# Fitting a nanobody to a tail assembly chaperone

The target is a tail assembly chaperone from Burkholderiales, and the binder is a 114-residue nanobody. All structures and binding outcomes here are computed predictions, not measurements.

Target sequence: MSKIVLGSTPKKITKDLSFPLLDGTVGKIEVDFIYRTRKAFAEFIDDHLVKMRAESTAAIEALKAKVADGDDSAASVVTEAELTLTTLDGQADFIMASVSGWNLDVKFDRDAVEQLVDEVPQAATAIIQSYRAAMTEGRLGN

Starting nanobody: QVQLVESGGGLVQAGGSLRLSCAASGSTDYIFLMGWYRQAPGKQRELVAAISTTGITIYADSVKGRFTLSRDNAKNTVYLQMNSLKPEDTAVYYCNVQDFVSYWGQGTQVTVSS

Here is the predicted structure of the unmutated complex.
């Protein structure tokens, strides 16, 4: 039985995650989470949320500015792609800051994380939600 | 986890109006974008309208001037007022809410008859 020791926090927490795949099978990934205290996690979340809000707002305002300048051509069409790419970039930023490694055959780095968030959004969702639960509620994701 | 409850769809004649609503509940403190997408049979899902936390909105060109998106921040609810409806607006409409991940509603059918 392990006793709680204040001031001795783990550097990482390894977690097995499961998520549904489009073909109905269960995907699995093992990740190494970077430990954050609740105070450190609150700052981490605030920093990333501020960034994502600013980028989303700037993209929307840029579109409105083009219309206001009298550009009423097809170029003022809503850019779903721009909103999607901003979301994918924000998720990759989050994962790069919350995970230090995984059990996939590809090396853990920014390019591989960007590929994962684009190709396997269910895994990205599982990673992000499990990290939030672990750092705020003291629960490790299933 | 964020749960979404959609309502307001249905059958309406061309030129009519509908109001969709989507209420988000659960861990809603980090939501920064809410909106609506639609998918007609045989077509890809497309953005209809989205609204930021500061109330800045965008609309698909096909709905500008006819649809109005608004947000009630106290209720974490977004409303899509759809006026001057056309048969081309017939689709399943999906609520989308984003924090660091994307949440989708189950969809509500809107059918516009000529």
């Amino acid at each position: 039985m392990s006793k709680i020791v204040l001031g001795s926090t783990p550097k990482k927490i390894t977690k097995d995650l499961s998520f549904p795949l489009l073909d109905g099978t269960v995907g699995k990934i093992e990740v190494d989470f970077i430990y954050r205290t609740r105070k450190a996690f609150a700052e981490f979340i605030d920093d990333h949320l501020v960034k994502m809000r600013a980028e989303s707002t700037a993209a929307i305002e840029a579109l409105k500015a083009k219309v206001a300048d009298g550009d009423d051509s097809a170029a003022s069409v809503v850019t779903e792609a721009e909103l999607t790419l901003t979301t994918l970039d924000g998720q990759a930023d989050f994962i790069m800051a919350s995970v230090s490694g995984w059990n996939l055959d590809v090396k853990f780095d920014r390019d591989a994380v960007e590929q994962l968030v684009d190709e396997v959004p269910q895994a990205a969702t599982a990673i992000i939600q499990s990290y939030r639960a672990a750092m705020t509620e003291g629960r490790l994701g299933n | 986890q964020v749960q979404l409850v959609e309502s307001g769809g249905g059958l309406v004649q061309a030129g009519g109006s509908l109001r969709l609503s989507c209420a988000a509940s659960g861990s809603t403190d980090y939501i920064f974008l809410m909106g609506w997408y639609r998918q007609a049979p045989g077509k890809q899902r497309e953005l209809v309208a989205a609204i930021s936390t500061t109330g800045i909105t965008i609309y698909a060109d096909s709905v500008k001037g006819r649809f109005t998106l608004s947000r009630d921040n106290a209720k974490n609810t977004v409303y899509l007022q759809m006026n001057s409806l056309k048969p081309e607006d017939t689709a399943v409409y999906y609520c989308n809410v984003q924090d660091f991940v994307s949440y989708w509603g189950q969809g509500t059918q809107v059918t516009v008859s000529s």

Numbering runs sequentially along each chain, not by an antibody scheme. The nanobody sits across a largely helical surface. In CDR3, Phe100 nestles among target Ile45, His48, Leu49, Met52 and Phe94, Asp99 forms a salt bridge with target Arg132, and Val101 rests on target Thr125 and Ile128. CDR1's Tyr30 and Phe32 both meet target Leu49. In CDR2, Ile58 lies against target Ile60, Leu63 and Val78. This design is our first template, the best so far, on which edits are made.

## Candidate 1

The variant with Asp29Trp, Tyr30Phe, Ile56Asn and Gln98Asn is predicted to bind less strongly than the template. Tyr30 loses its hydroxyl beside target Ile45, Leu49 and Arg132, and Gln98, which hydrogen-bonds to target Thr87, is shortened. No reliable pose emerges, so the cause stays open.

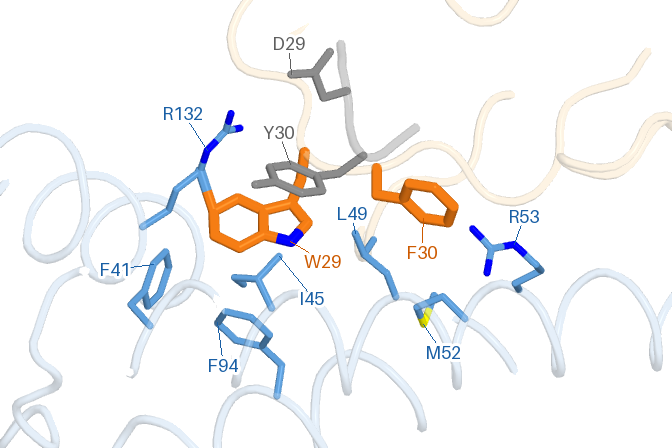
Tyr30Phe and Asp29Trp near target Leu49, Arg53 and Arg132, with old side chains gray, new ones orange and target residues blue. These views use one predicted model apiece and draw its polar contacts as dashes; a bond that most other predictions lack is treated as absent in the text.

## Candidate 2

After Ile56Thr, predicted affinity is higher. Isoleucine at this CDR2 position leans on target Glu61; threonine keeps that contact and adds target Ile60. A smaller, partly polar side chain plausibly suits this boundary between greasy and charged surface. The edit joins the template.

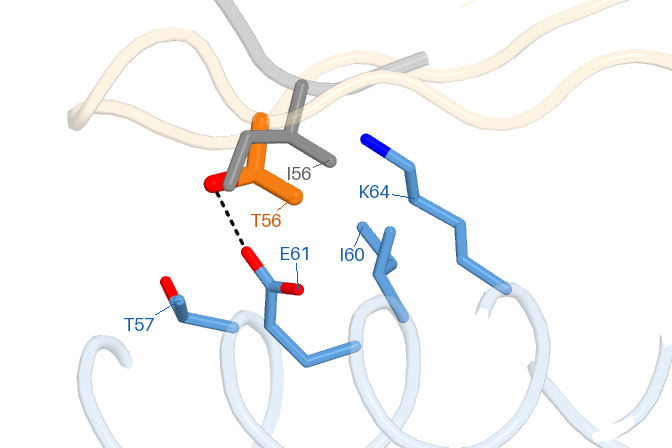
Ile56Thr beside target Ile60 and Glu61.

## Candidate 3

Ser52Phe, Thr53Val, Thr56Ile and Ile58Leu together give a predicted loss in affinity. Three CDR2 hydroxyls disappear along the helix bearing target Arg53, Thr57 and Glu61, and the previous edit is undone. Crowding by phenylalanine could contribute, but the pose is too uncertain to tell.

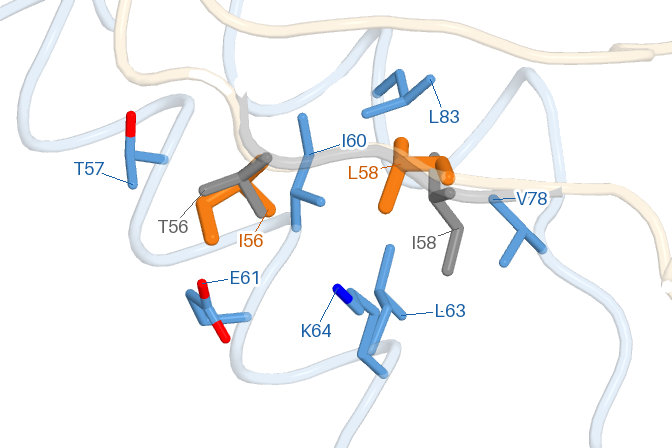
Ile58Leu and Thr56Ile, laid onto the template's pose, near target Ile60, Glu61 and Leu63.

## Candidate 4

For Ser27Thr, Ser52Gly, Asp99Glu and Tyr103Phe, the affinity prediction is a decline from the template. Three of these positions only graze the target, whereas Asp99 pairs with target Arg132. A longer acid might strain that salt bridge, though there is no dependable structure to check.

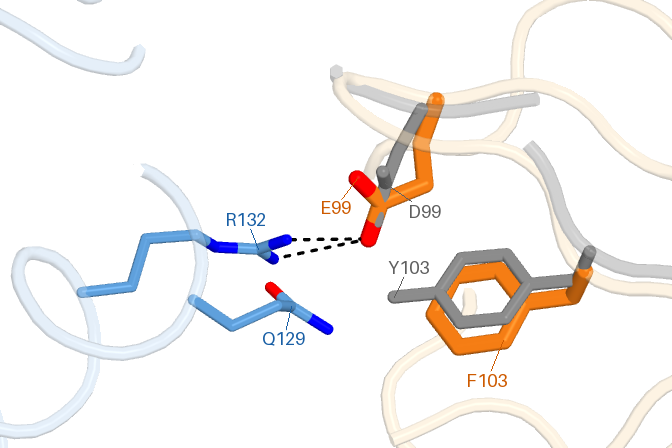
Asp99Glu and Tyr103Phe with target Gln129 and Arg132.

## Candidate 5

Ser102Tyr with Tyr103Phe seems to leave predicted affinity about intact. In CDR3, Ser102 only brushes target Gln91, while tyrosine settles against target Thr87; position 103 remains peripheral. Contacts elsewhere come and go, perhaps cancelling out, and the template stays.

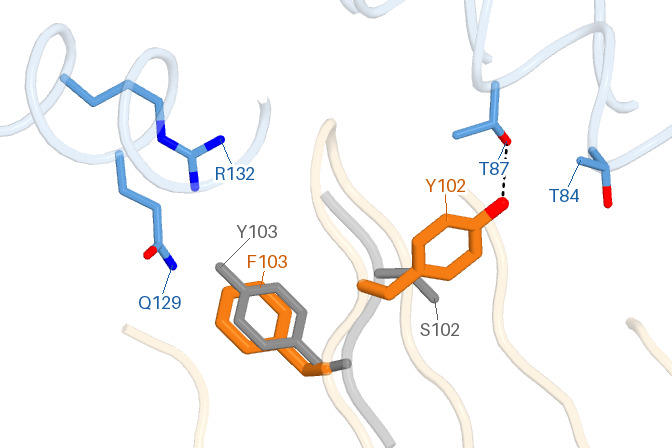
Ser102Tyr and Tyr103Phe near target Thr87 and Gln129.

## Candidate 6

The Leu33Lys, Tyr103Met variant is expected to bind more weakly than the template. CDR1's Leu33 lightly touches target Ile60, but lysine finds no steady partner, and framework Leu47 loses target Leu83. A charge may be unwelcome beside these hydrocarbons, although the methionine could share the blame.

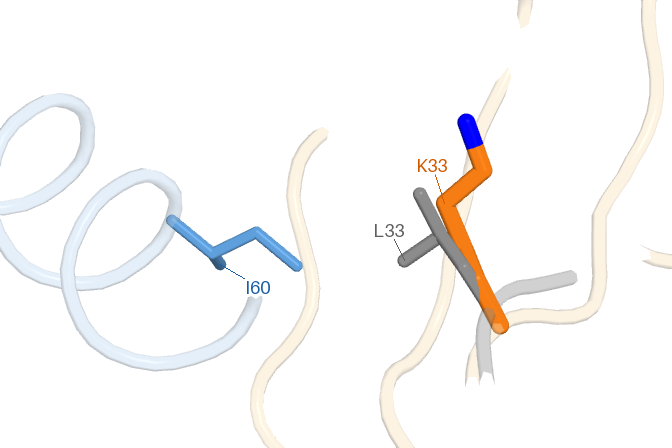
Leu33Lys with target Ile60.

## Candidate 7

After Phe32Glu, Thr54Ser, Val101His and Tyr103Leu, computed affinity is far lower. Phe32 ordinarily covers target Leu49, Met52, Arg53 and Ser56, and Val101 covers target Thr125 and Ile128. Making both side chains polar probably sacrifices hydrophobic packing, but the variant cannot be placed with confidence.

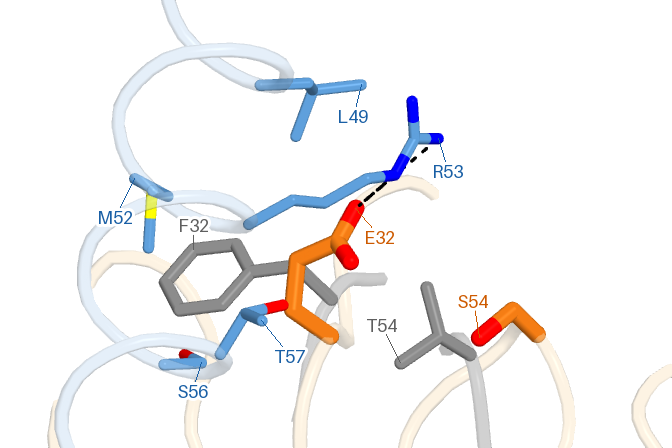
Phe32Glu and Thr54Ser near target Leu49, Met52, Arg53 and Thr57.

## Candidate 8

Thr53Val and Val101Leu bring essentially no change in predicted affinity. Val53 sits closer against target Arg53, and Leu101 adds target Gln129 to its predecessor's partners. Both sites appear to tolerate more hydrocarbon without rewarding it, and neither edit is kept.

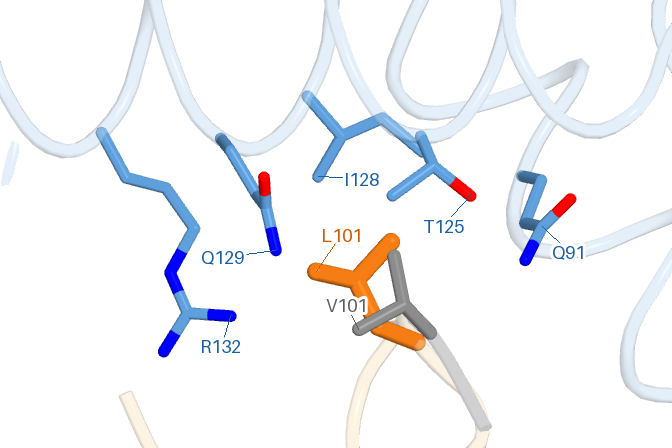
Val101Leu among target Thr125, Ile128 and Gln129.

## Candidate 9

For Phe32Tyr and Ile58Phe, the prediction is a large improvement over the template. Phe58 keeps target Leu63 and Lys64, gives up Ile60, and reaches Val67 and Val78, a nonpolar patch that should suit a broad ring. Tyr32 holds target Met52 and Arg53 but releases Leu49 and Ser56.

Elsewhere, binder Thr54 gains a hydrogen bond to target Thr57, and Asp99 a backbone hydrogen bond to target Arg132. The two edits share the credit, and both enter the template.

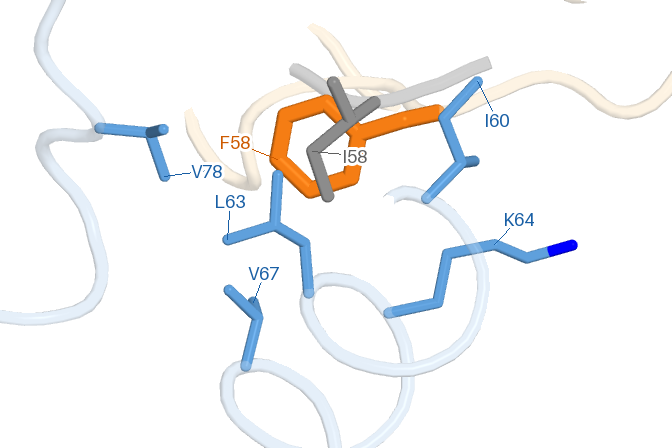
Ile58Phe among target Leu63, Lys64, Val67 and Val78.

## Candidate 10

With Phe58Val alone, modelled binding is weaker than the template's. Valine falls back onto target Ile60 and Leu63, losing Lys64, Val67 and Val78, and binder Leu47 loses its backbone hydrogen bond to target Val78. In this setting, the ring's reach appears to matter.

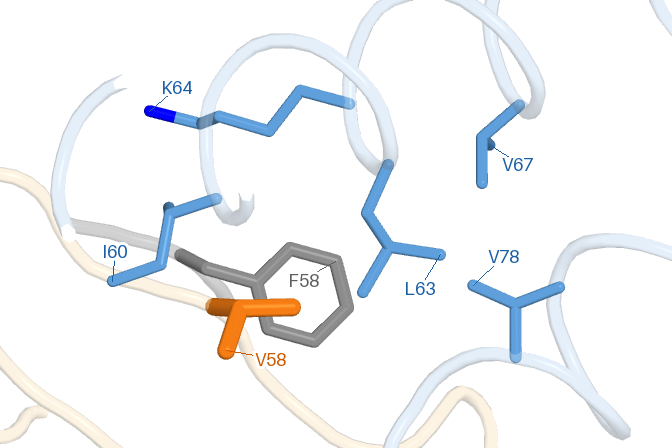
Phe58Val near target Ile60, Leu63 and Val67.

## Candidate 11

After Thr54Val and Ser102Pro, predicted affinity is about the same. Valine cannot make Thr54's hydrogen bond to target Thr57, and proline only skims target Gln91 and Thr125. That bond seems dispensable, or offset by new packing such as binder Tyr32 on target Leu49. The template is unchanged.

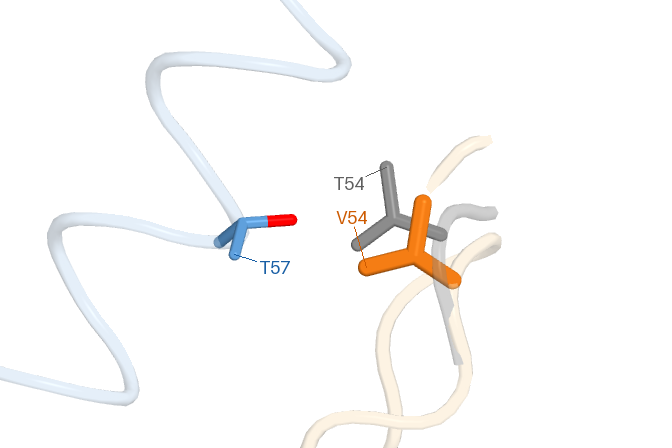
Thr54Val beside target Thr57.

## Candidate 12

Tyr30Gly, Tyr32Leu, Asp99Gly and Phe100Lys produce a large loss in computed affinity. Three aromatic rings go, along with the salt bridge to target Arg132, and the nanobody adopts a different pose. Lys100 lies on target Leu83, outside the hydrophobic pocket that phenylalanine fills. Together, the replaced residues probably anchor the original orientation.

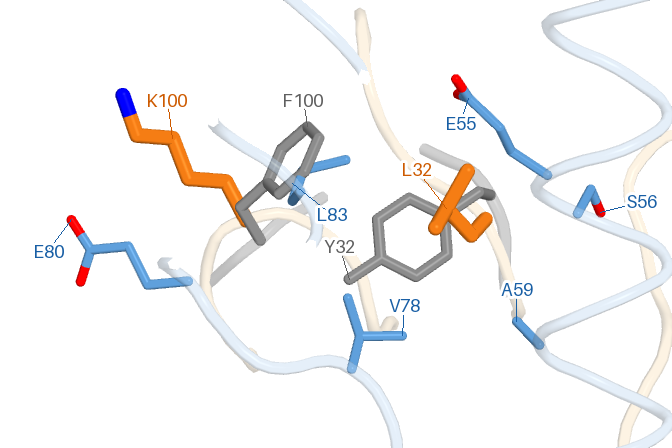
Phe100Lys and Tyr32Leu near target Ser56, Val78 and Leu83, with the old binder laid onto the new pose.

## Candidate 13

Tyr30Ser, Thr53Ser, Gln98Asn and Ser102Pro seem to enhance predicted affinity. The direct contacts hardly explain it: Ser30 keeps only target Leu49, Asn98 loses the hydrogen bond to target Thr87, and Pro102 makes only glancing contact. However, Ser53 now rests on target Arg53, and Leu33 gains target Ser56 and Leu83. Smaller side chains may let their neighbours settle. All four edits are carried forward.

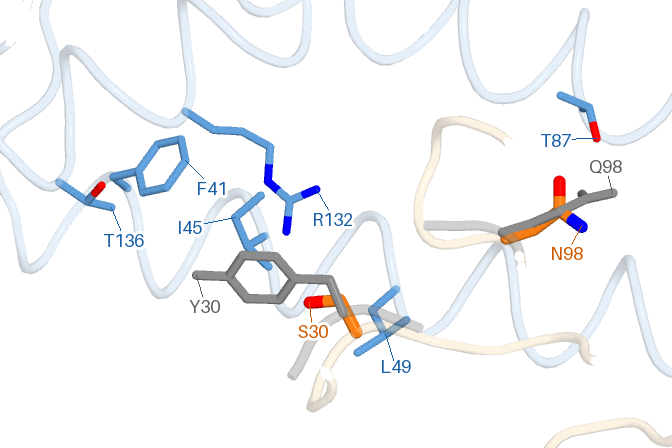
Tyr30Ser and Gln98Asn with target Ile45, Leu49, Thr87 and Arg132.

## Candidate 14

The Ser30Thr, Asn98Gln variant is predicted to bind about as strongly as the template. Thr30 still meets target Leu49, and Gln98 restores the hydrogen bond to target Thr87. Binder Gln1 and Asp99 each lose a hydrogen bond, possibly balancing the gain. Neither edit is retained.

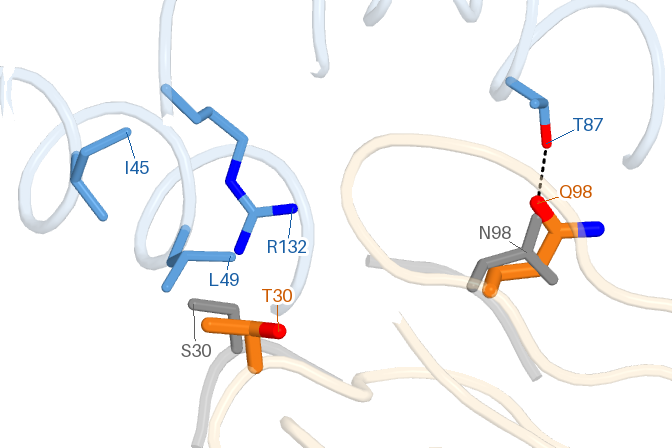
Ser30Thr and Asn98Gln near target Leu49 and Thr87.

## Candidate 15

After Met34Glu and Ser53Thr, modelled affinity is much the same. Neither residue at position 34 steadily touches the target, and serine and threonine both rest on target Arg53. The interface changes little, and the template stands.

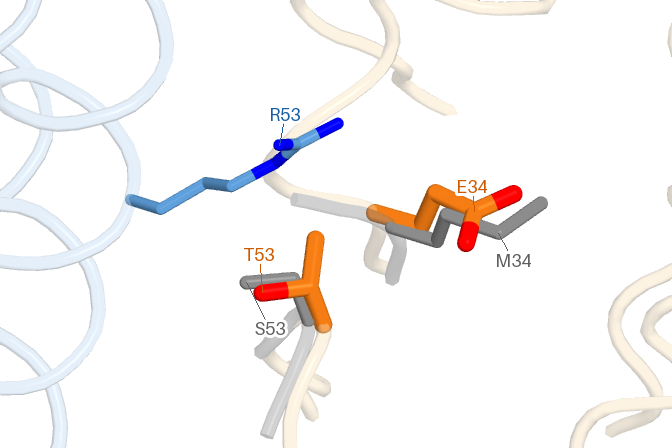
Ser53Thr and Met34Glu with target Arg53.

## Candidate 16

Thr57Leu, Phe58Ala, Asn98Glu and Pro102Ile yield no appreciable change in predicted affinity. That is surprising, since alanine surrenders the ring's packing on target Leu63, Lys64 and Val67, and Leu57 adds little contact. Compensation may come at target Thr87, where Glu98 hydrogen-bonds and Ile102 packs. Phe58 is thus replaceable in this combination, though the template keeps it.

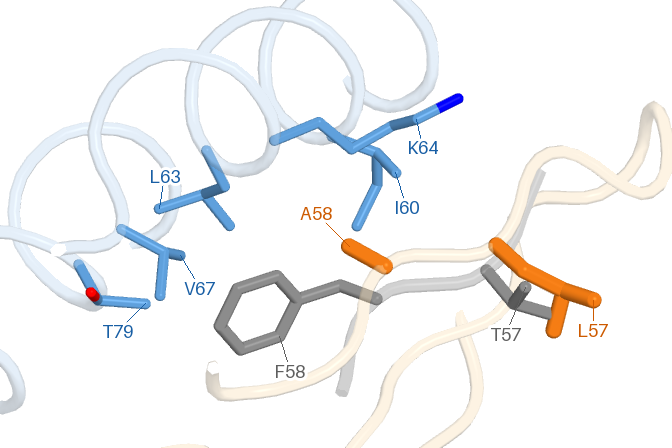
Phe58Ala and Thr57Leu near target Ile60, Leu63, Lys64 and Val67.

## Candidate 17

For Leu33Gln, Phe100Tyr, Pro102Leu and Tyr103Trp, predicted affinity declines from the template's. Gln33 hydrogen-bonds to target Ser56 but loses Leu83, and Tyr100 bonds to the backbone of target His48 and Leu49. Trp103 exchanges a hydrogen bond to target Gln129 for packing. The new bonds may not repay the cost of stripping water from polar groups, though no edit is isolated.

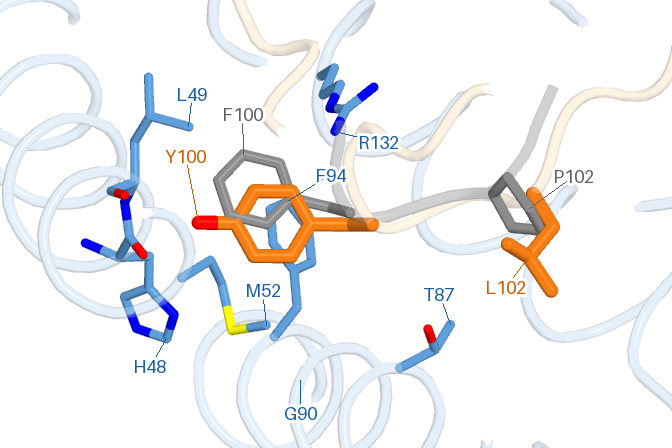
Phe100Tyr and Pro102Leu with target His48, Leu49, Thr87 and Phe94.

## Candidate 18

Ser53Glu with Phe58Asp seems to diminish predicted affinity sharply. Glu53 gains a salt bridge to target Arg53, but Asp58 abandons target Leu63, Lys64 and Val67 for a hydrogen bond to Thr79. Since alanine is tolerated at position 58 in candidate 16, charge beside the nonpolar patch may matter more than the missing ring. Glu53 could also contribute.

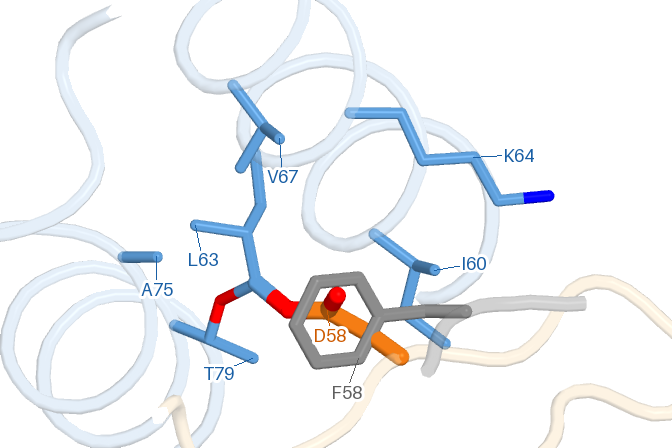
Phe58Asp near target Leu63, Lys64, Val67 and Thr79.

## What the target wants

The best design is candidate 13, predicted to bind far better than the start, with moderate confidence in the modelled interface. It carries Tyr30Ser, Phe32Tyr, Thr53Ser, Ile56Thr, Ile58Phe, Gln98Asn and Ser102Pro.

Final nanobody: QVQLVESGGGLVQAGGSLRLSCAASGSTDSIYLMGWYRQAPGKQRELVAAISSTGTTFYADSVKGRFTLSRDNAKNTVYLQMNSLKPEDTAVYYCNVNDFVPYWGQGTQVTVSS

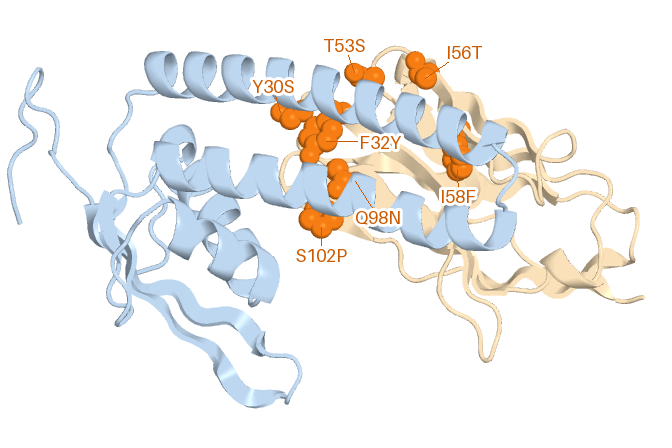
The final complex, with the target pale blue, the binder pale orange and side chains that differ from the start as orange spheres.

The predictions favor three aromatic contacts along the helices: binder Phe100 among target His48, Leu49, Met52 and Phe94; Tyr32 over target Met52 and Arg53; and Phe58 against target Leu63, Lys64 and Val67. Supporting them are Asp99, paired with target Arg132, and aliphatic side chains at binder positions 33 and 101. Only the preferences for threonine over isoleucine at 56 and phenylalanine over valine at 58 rest on single edits.

Small hydroxyl residues suffice at binder positions 30 and 53, while 98 and 102 accept several chemistries. The predictions disfavor combinations that put charge at 32, 33, 58 or 100, and give no reason to trade hydrophobic packing for an extra hydrogen bond or salt bridge.